# Designing a minibinder for ribosomal protein L17

The target was the bacterial 50S ribosomal protein L17.

Target sequence: MRHRKKGRRLGRFSSEKNALMRNLLTSLFKYESVITTEAKAKELIPVAEKVISIARKQDINAIRRVSGIIYEKEVASKIFSSTDLFRKESGHFHVYKLGVRQGDGAPLVKIALIK

Starting binder sequence: DEEEEEEIIEELGEMLEELLEKFAEIDEHADVIAEIAKDAMKRRDISMLRRLIRILIKELEKAEEEEEEQ

All structures and outcomes here were computed, not measured, with each effect judged by comparing predicted interfaces.

## Mutant 1: I33V+R43Q

Both changes lay in the binder's second helix, where I33 rested against target I63 and R43 only grazed target S81. Predicted binding was improved, and this mutant became the best design so far.

V33 kept the contact with I63 despite being one carbon smaller, and Q43 remained marginal. Binder D39 moved its hydrogen bond from target S81 to S77. A smaller side chain may have let the helix settle differently, but the contacts did not reveal which change mattered.

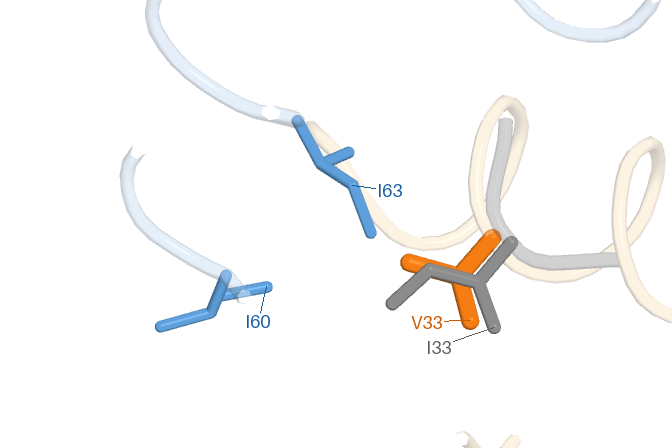
I33V is shown with target I60 and I63, the old side chain in gray, the new one in orange and the target's residues in blue. These views use one predicted model apiece and draw its polar contacts as dashes; only those that persist from model to model count as bonds in the text.

## Mutant 2: D27Q+I36V

Binder D27, in a loop, formed a salt bridge with target R64. I36, in the second helix, lay against target I63, S77 and F80, and shared a backbone hydrogen bond with S77. Predicted affinity fell sharply.

The mutant could not be placed reliably on the target. Glutamine has no charge to pair with arginine, and valine fills less space than isoleucine, so either change could have removed an anchor.

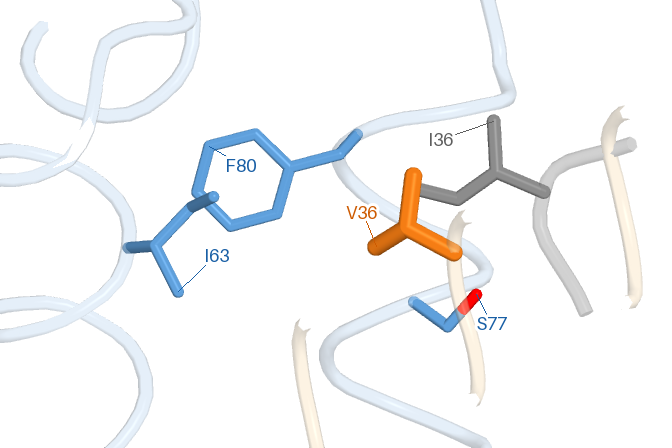
I36V is shown with target I63, S77 and F80.

## Mutant 3: D27R+E35K

Here two acidic binder residues became basic. D27 paired with target R64, while E35, in the second helix, touched target K73, E74 and S77, close to the like charge of E74. The pair was predicted to diminish binding greatly.

No dependable binding position emerged. R27 would have faced another arginine, and K35, though complementary to E74, would have sat beside K73. Repulsion between positive charges was a plausible cause.

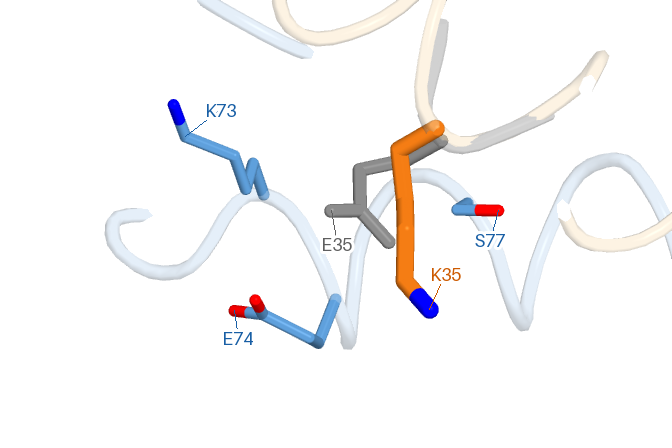
E35K is shown with target K73, E74 and S77.

## Mutant 4: I55L+E59M

In the binder's third helix, I55 leaned on target D59 and I60. Binder E59 also touched target I60 and formed a salt bridge with R64. Predicted binding was much weaker.

The modelled placement was uncertain. Methionine could in principle cover I60, but it cannot replace an ion pair, and leucine branches differently from isoleucine. The lost charge seemed the likelier problem, though the two effects were not separated.

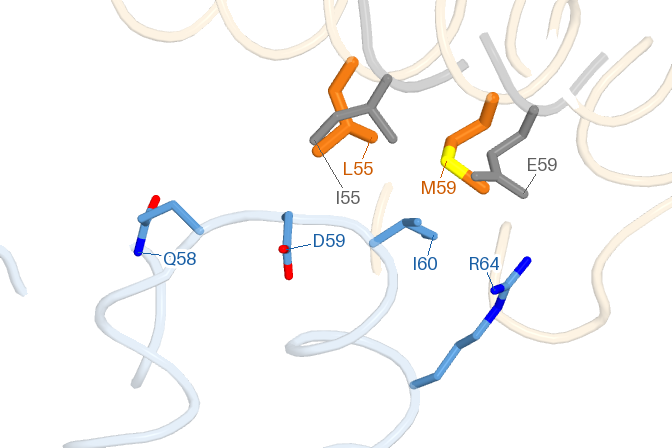
I55L and E59M are shown with target Q58, D59, I60 and R64.

## Mutant 5: V32A+E59R

Binder V32, in the second helix, sat against target I63 and K73, and binder E59 met target I60 and R64. These changes were expected to hurt badly.

The prediction gave no trustworthy complex. Alanine would have offered less nonpolar surface to I63, while arginine would have turned the attraction to R64 into repulsion.

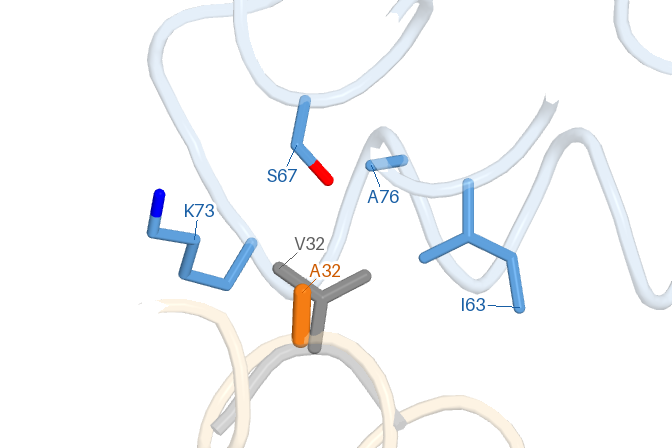
V32A, with the mutant overlaid on the earlier design's pose, is shown with target I63, S67, K73 and A76.

## Mutant 6: H29M+E59Q

The binder's loop residue H29 lay against target R64, the salt-bridge partner of binder E59. Predicted binding was reduced.

M29 spread across target I63, R64 and S67, while binder V33 lost touch with I63. Q59 still met target I60 but had no salt bridge. The broader reach of methionine apparently did not make up for those losses.

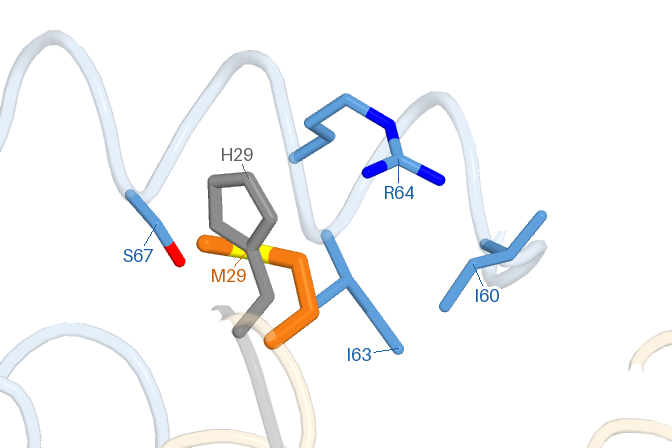
H29M is shown with target I60, I63, R64 and S67.

## Mutant 7: V33F+E59N

Binder V33 touched target I63, and binder E59 engaged target I60 and R64. With the two changes, predicted affinity fell a long way.

F33 reached both I60 and I63, whereas N59 retained only I60. Binder H29 and V32 gained contact with target S67, but V32 left I63. The bulky ring may have pushed its neighbors out of position, adding to the cost of the missing salt bridge.

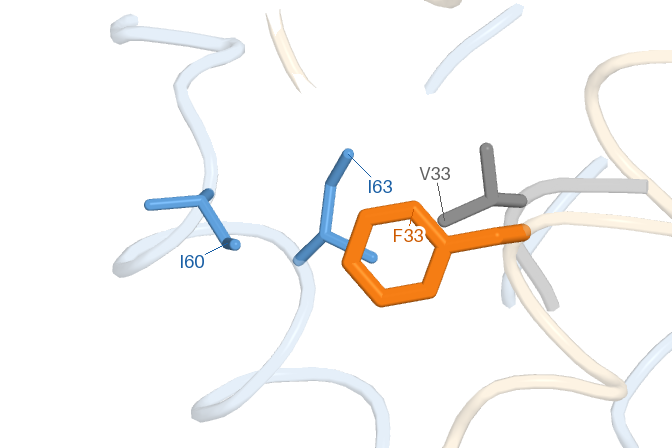
V33F is shown with target I60 and I63.

## Mutant 8: D31H+D39F

Two aspartates in the binder's second helix were replaced: D31, which touched target K73, and D39, which hydrogen-bonded to target S77. Predicted binding was far weaker.

Where the mutant would sit was unclear. Histidine would have removed a negative charge beside a lysine, and the phenylalanine ring could not have reproduced the bond to serine. Either loss might have loosened this helix from the target.

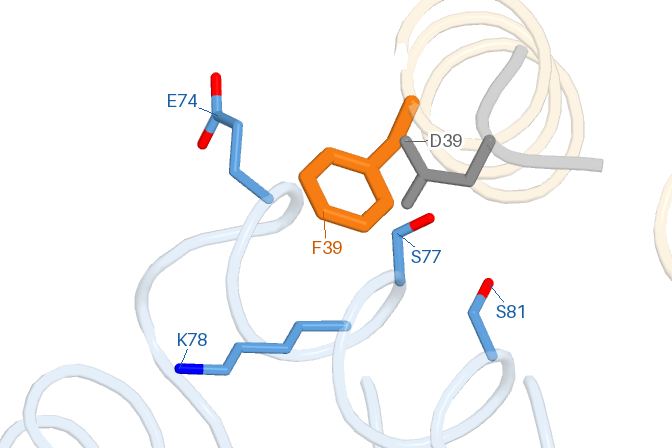
D39F is shown with target E74, S77, K78 and S81.

## Mutant 9: F23L+R51L

F23, in the binder's first helix, rested on target I60. R51, in the third, lay along target Q58 and hydrogen-bonded to it. The two leucines were predicted to diminish binding severely.

No convincing docked arrangement was found. A leucine side chain cannot hydrogen-bond to Q58, and at position 23 it might have left a gap beside I60 or within the binder itself.

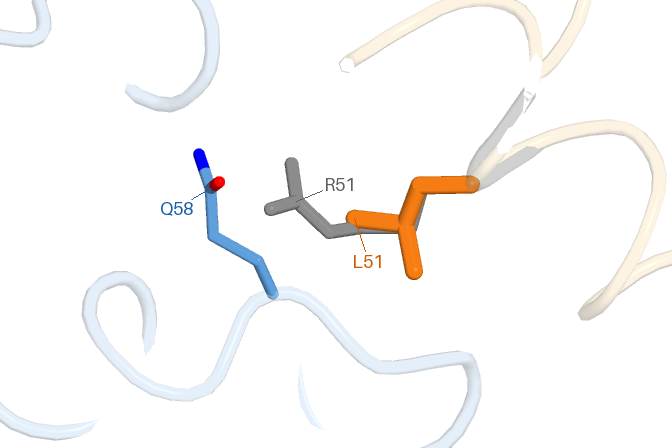
R51L, with the mutant overlaid on the earlier design's pose, is shown with target Q58.

## Mutant 10: V32E+I36V

Binder V32 and I36, a helical turn apart, both touched target I63. V32 also reached target K73, and I36 reached S77 and F80. Predicted affinity dropped steeply.

The binder's position was again unresolved. Glutamate might have suited K73, but it would have brought a charge against nonpolar I63 just as V36 thinned the packing there. I36V had also appeared in mutant 2, making it suspect without isolating its effect.

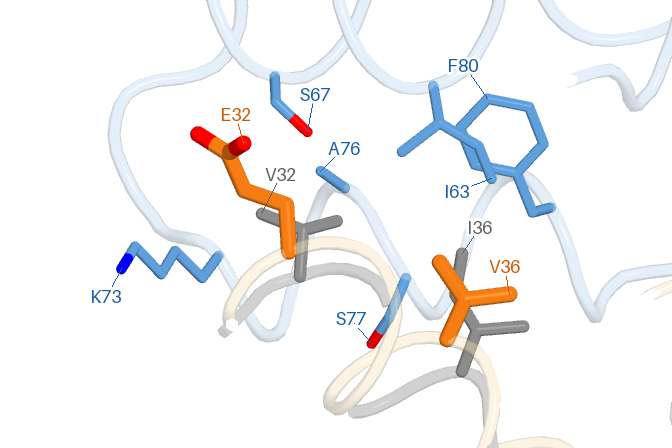
I36V and V32E are shown with target I63, S67, K73, A76, S77 and F80.

## Mutant 11: F23L+V33L

Binder F23 had met target I60 in the starting design, and binder V33 touched target I63. This combination was expected to hurt considerably.

The complex could not be modelled with confidence. Both changes preserved nonpolar character, which suggested that shape mattered too. Leucine lacks both the flat ring of phenylalanine and the branch near the backbone that valine and isoleucine share.

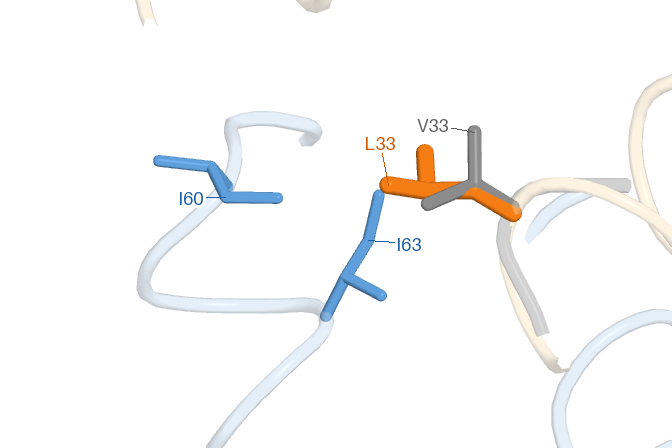
V33L is shown with target I60 and I63.

## Mutant 12: E35Q+D45N

Binder E35 touched target K73, E74 and S77, with its negative charge near that of E74. D45, in a binder loop, had no lasting contact with the target. Predicted affinity rose, and this mutant, which retained I33V+R43Q, became the best design so far.

Q35 kept the same neighbors and the backbone hydrogen bond to S77, although binder I36 lost its own such bond. N45 stayed clear of the target. A neutral amide probably relieved repulsion from E74 without creating the conflict with K73 that lysine might have. D45N could also have contributed, since the changes came together.

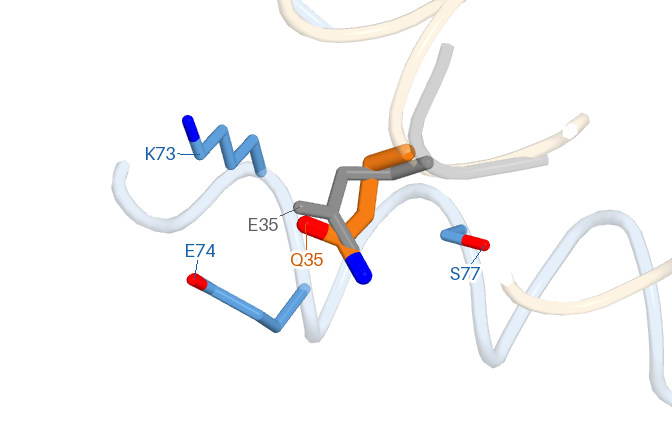
E35Q is shown with target K73, E74 and S77.

## Mutant 13: M48Q+E59Q

In the binder's third helix, M48 brushed target Q58 and F80, while E59 touched target I60 and paired with R64. Predicted binding was greatly reduced.

Q48 formed a hydrogen bond to Q58, but binder R51 lost its bond to that residue. Q59 stayed on I60 and hydrogen-bonded to R64. The new neutral bonds were apparently poor substitutes for those made by charged side chains.

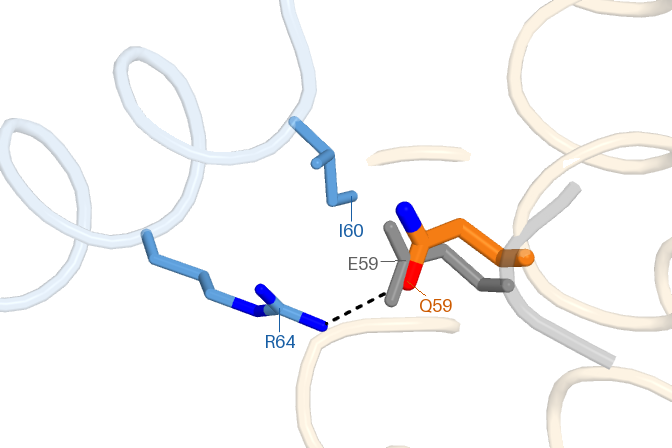
E59Q is shown with target I60 and R64.

## Mutant 14: D39P+E59T

These changes replaced binder D39, hydrogen-bonded to target S77, and binder E59, which met target I60 and R64. Much weaker binding was predicted.

The mutant had no well-defined place on the target. Proline lacks a backbone amide hydrogen and could have distorted the second helix, besides giving up the bond to S77. Threonine, short and uncharged, could not have kept the salt bridge.

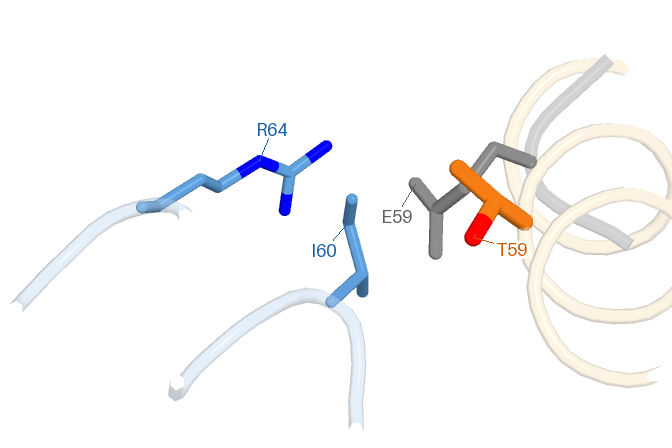
E59T is shown with target I60 and R64.

## Mutant 15: V33L+M48F

Binder V33 sat against target I63, and binder M48 made only glancing contact with target Q58 and F80. Enlarging both was predicted to diminish binding substantially.

L33 still touched I63, F48 settled against Q58, and binder I36 regained its backbone hydrogen bond to target S77. However, binder V32 lost I63, and binder R51 lost Q58 altogether. Each larger side chain seemed to have displaced a useful neighbor.

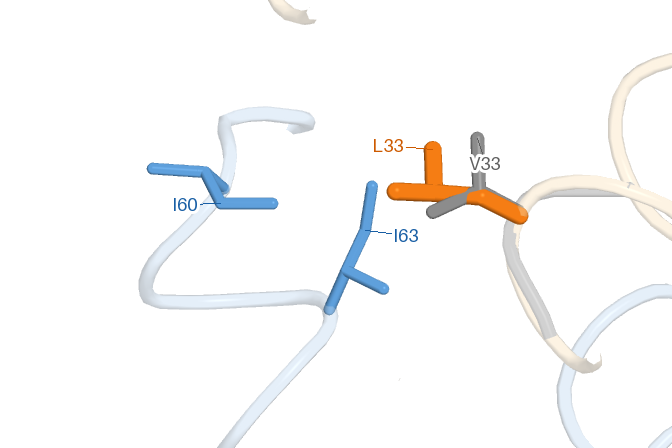
V33L is shown with target I60 and I63.

## Mutant 16: E17A+K42E

Neither E17, in the binder's first helix, nor K42, in its second, made consistent contact with the target. Predicted binding was essentially unchanged, and the mutant was not carried forward.

The new residues also stayed off the interface, which probably explained why removing one charge and reversing another mattered so little.

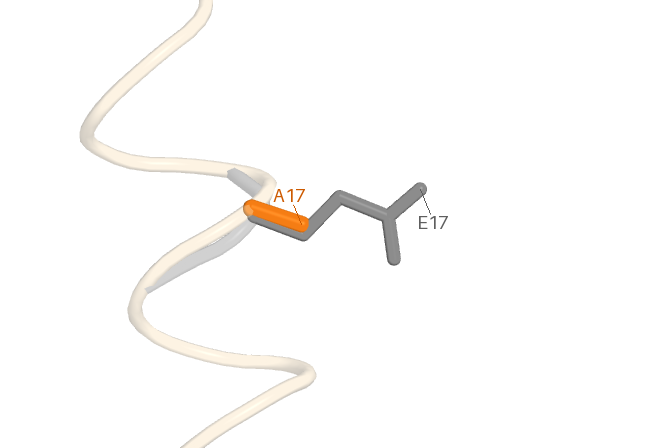
E17A is shown, with no target residue near enough to be drawn.

## Mutant 17: S47A+L60I

Binder S47 and L60 both lay in the third helix, without a persistent partner on the target. Predicted affinity stayed about level, so the best design so far was kept.

Neither replacement engaged the target. These conservative changes presumably left the binding face much as it was.

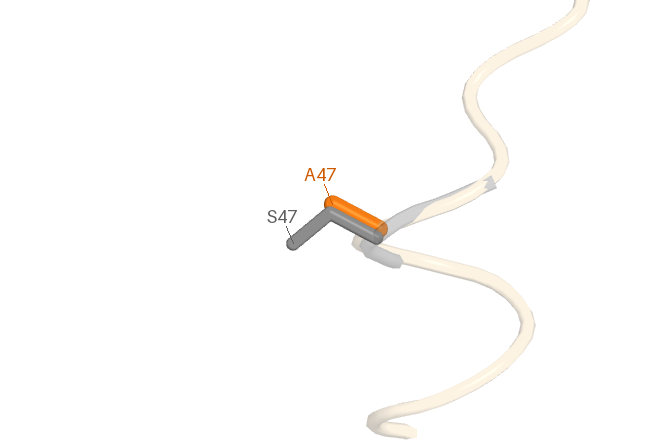
S47A is shown, with no target residue near enough to be drawn.

## Mutant 18: D31A+I55L

Binder D31 touched target K73, and binder I55 lay against target D59 and I60. The pair was expected to hurt binding.

A31 only skimmed K73, while L55 preserved both contacts. Binder Q35 lost its backbone hydrogen bond to target S77. The second helix may have been held less firmly without aspartate, though a subtler cost from leucine remained possible.

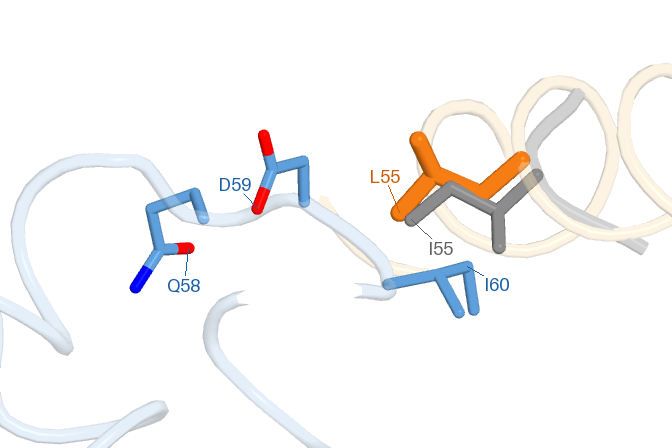
I55L is shown with target Q58, D59 and I60.

## Mutant 19: H29Q+R51L

Binder H29 rested on target R64, and binder R51 both touched and hydrogen-bonded to target Q58. Predicted affinity fell markedly.

Q29 and L51 kept the same partners, but the hydrogen bond was gone. That bond had also vanished in mutants 13 and 15, which suggested that it mattered, although losing the histidine ring could have added to the effect.

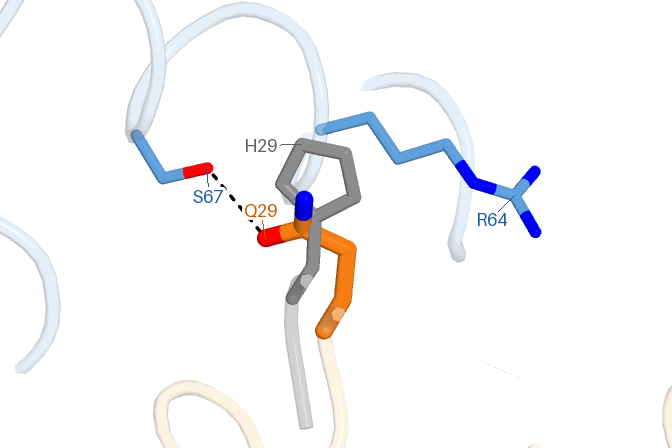
H29Q is shown with target R64 and S67.

## The final design

Mutant 12 was the best overall, carrying I33V+E35Q+R43Q+D45N relative to the start. Its predicted binding was far stronger than the starting design's, and its interface was modelled with confidence.

Final binder sequence: DEEEEEEIIEELGEMLEELLEKFAEIDEHADVVAQIAKDAMKQRNISMLRRLIRILIKELEKAEEEEEEQ

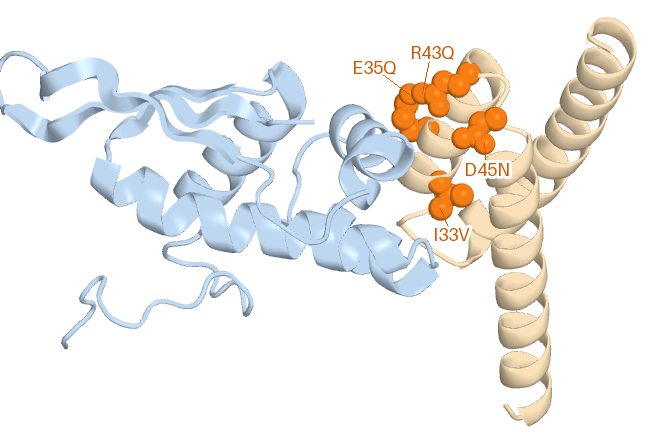
The whole final complex is shown with the target in pale blue, the binder in pale orange and the side chains that differ from the start as orange spheres.

## What this target wants from a binder

The predictions favored closely fitted nonpolar side chains over the target's helical residues I60, I63 and F80. Binder V32, V33 and I36 covered I63, with I36 extending to F80, while I55 covered I60. Mutants with smaller residues at 32 or 36, a charge at 32, or leucine or phenylalanine at 33 all fared poorly.

Around this patch, the predictions favored acidic residues at binder positions 27 and 59 for target R64, with H29 alongside. They also favored D31 against target K73, a hydrogen bond from D39 to target S77, and another from R51 to Q58 in a target loop. At binder position 35, between the opposite charges of target K73 and E74, neutral glutamine was preferred.

Every mutant changed two residues, so these preferences remained inferences. Binder positions 17, 42, 47 and 60 tolerated the changes tried. What the predictions most consistently disfavored was giving up a salt bridge to target R64, losing the hydrogen bond to target Q58, or crowding the side chains around target I63.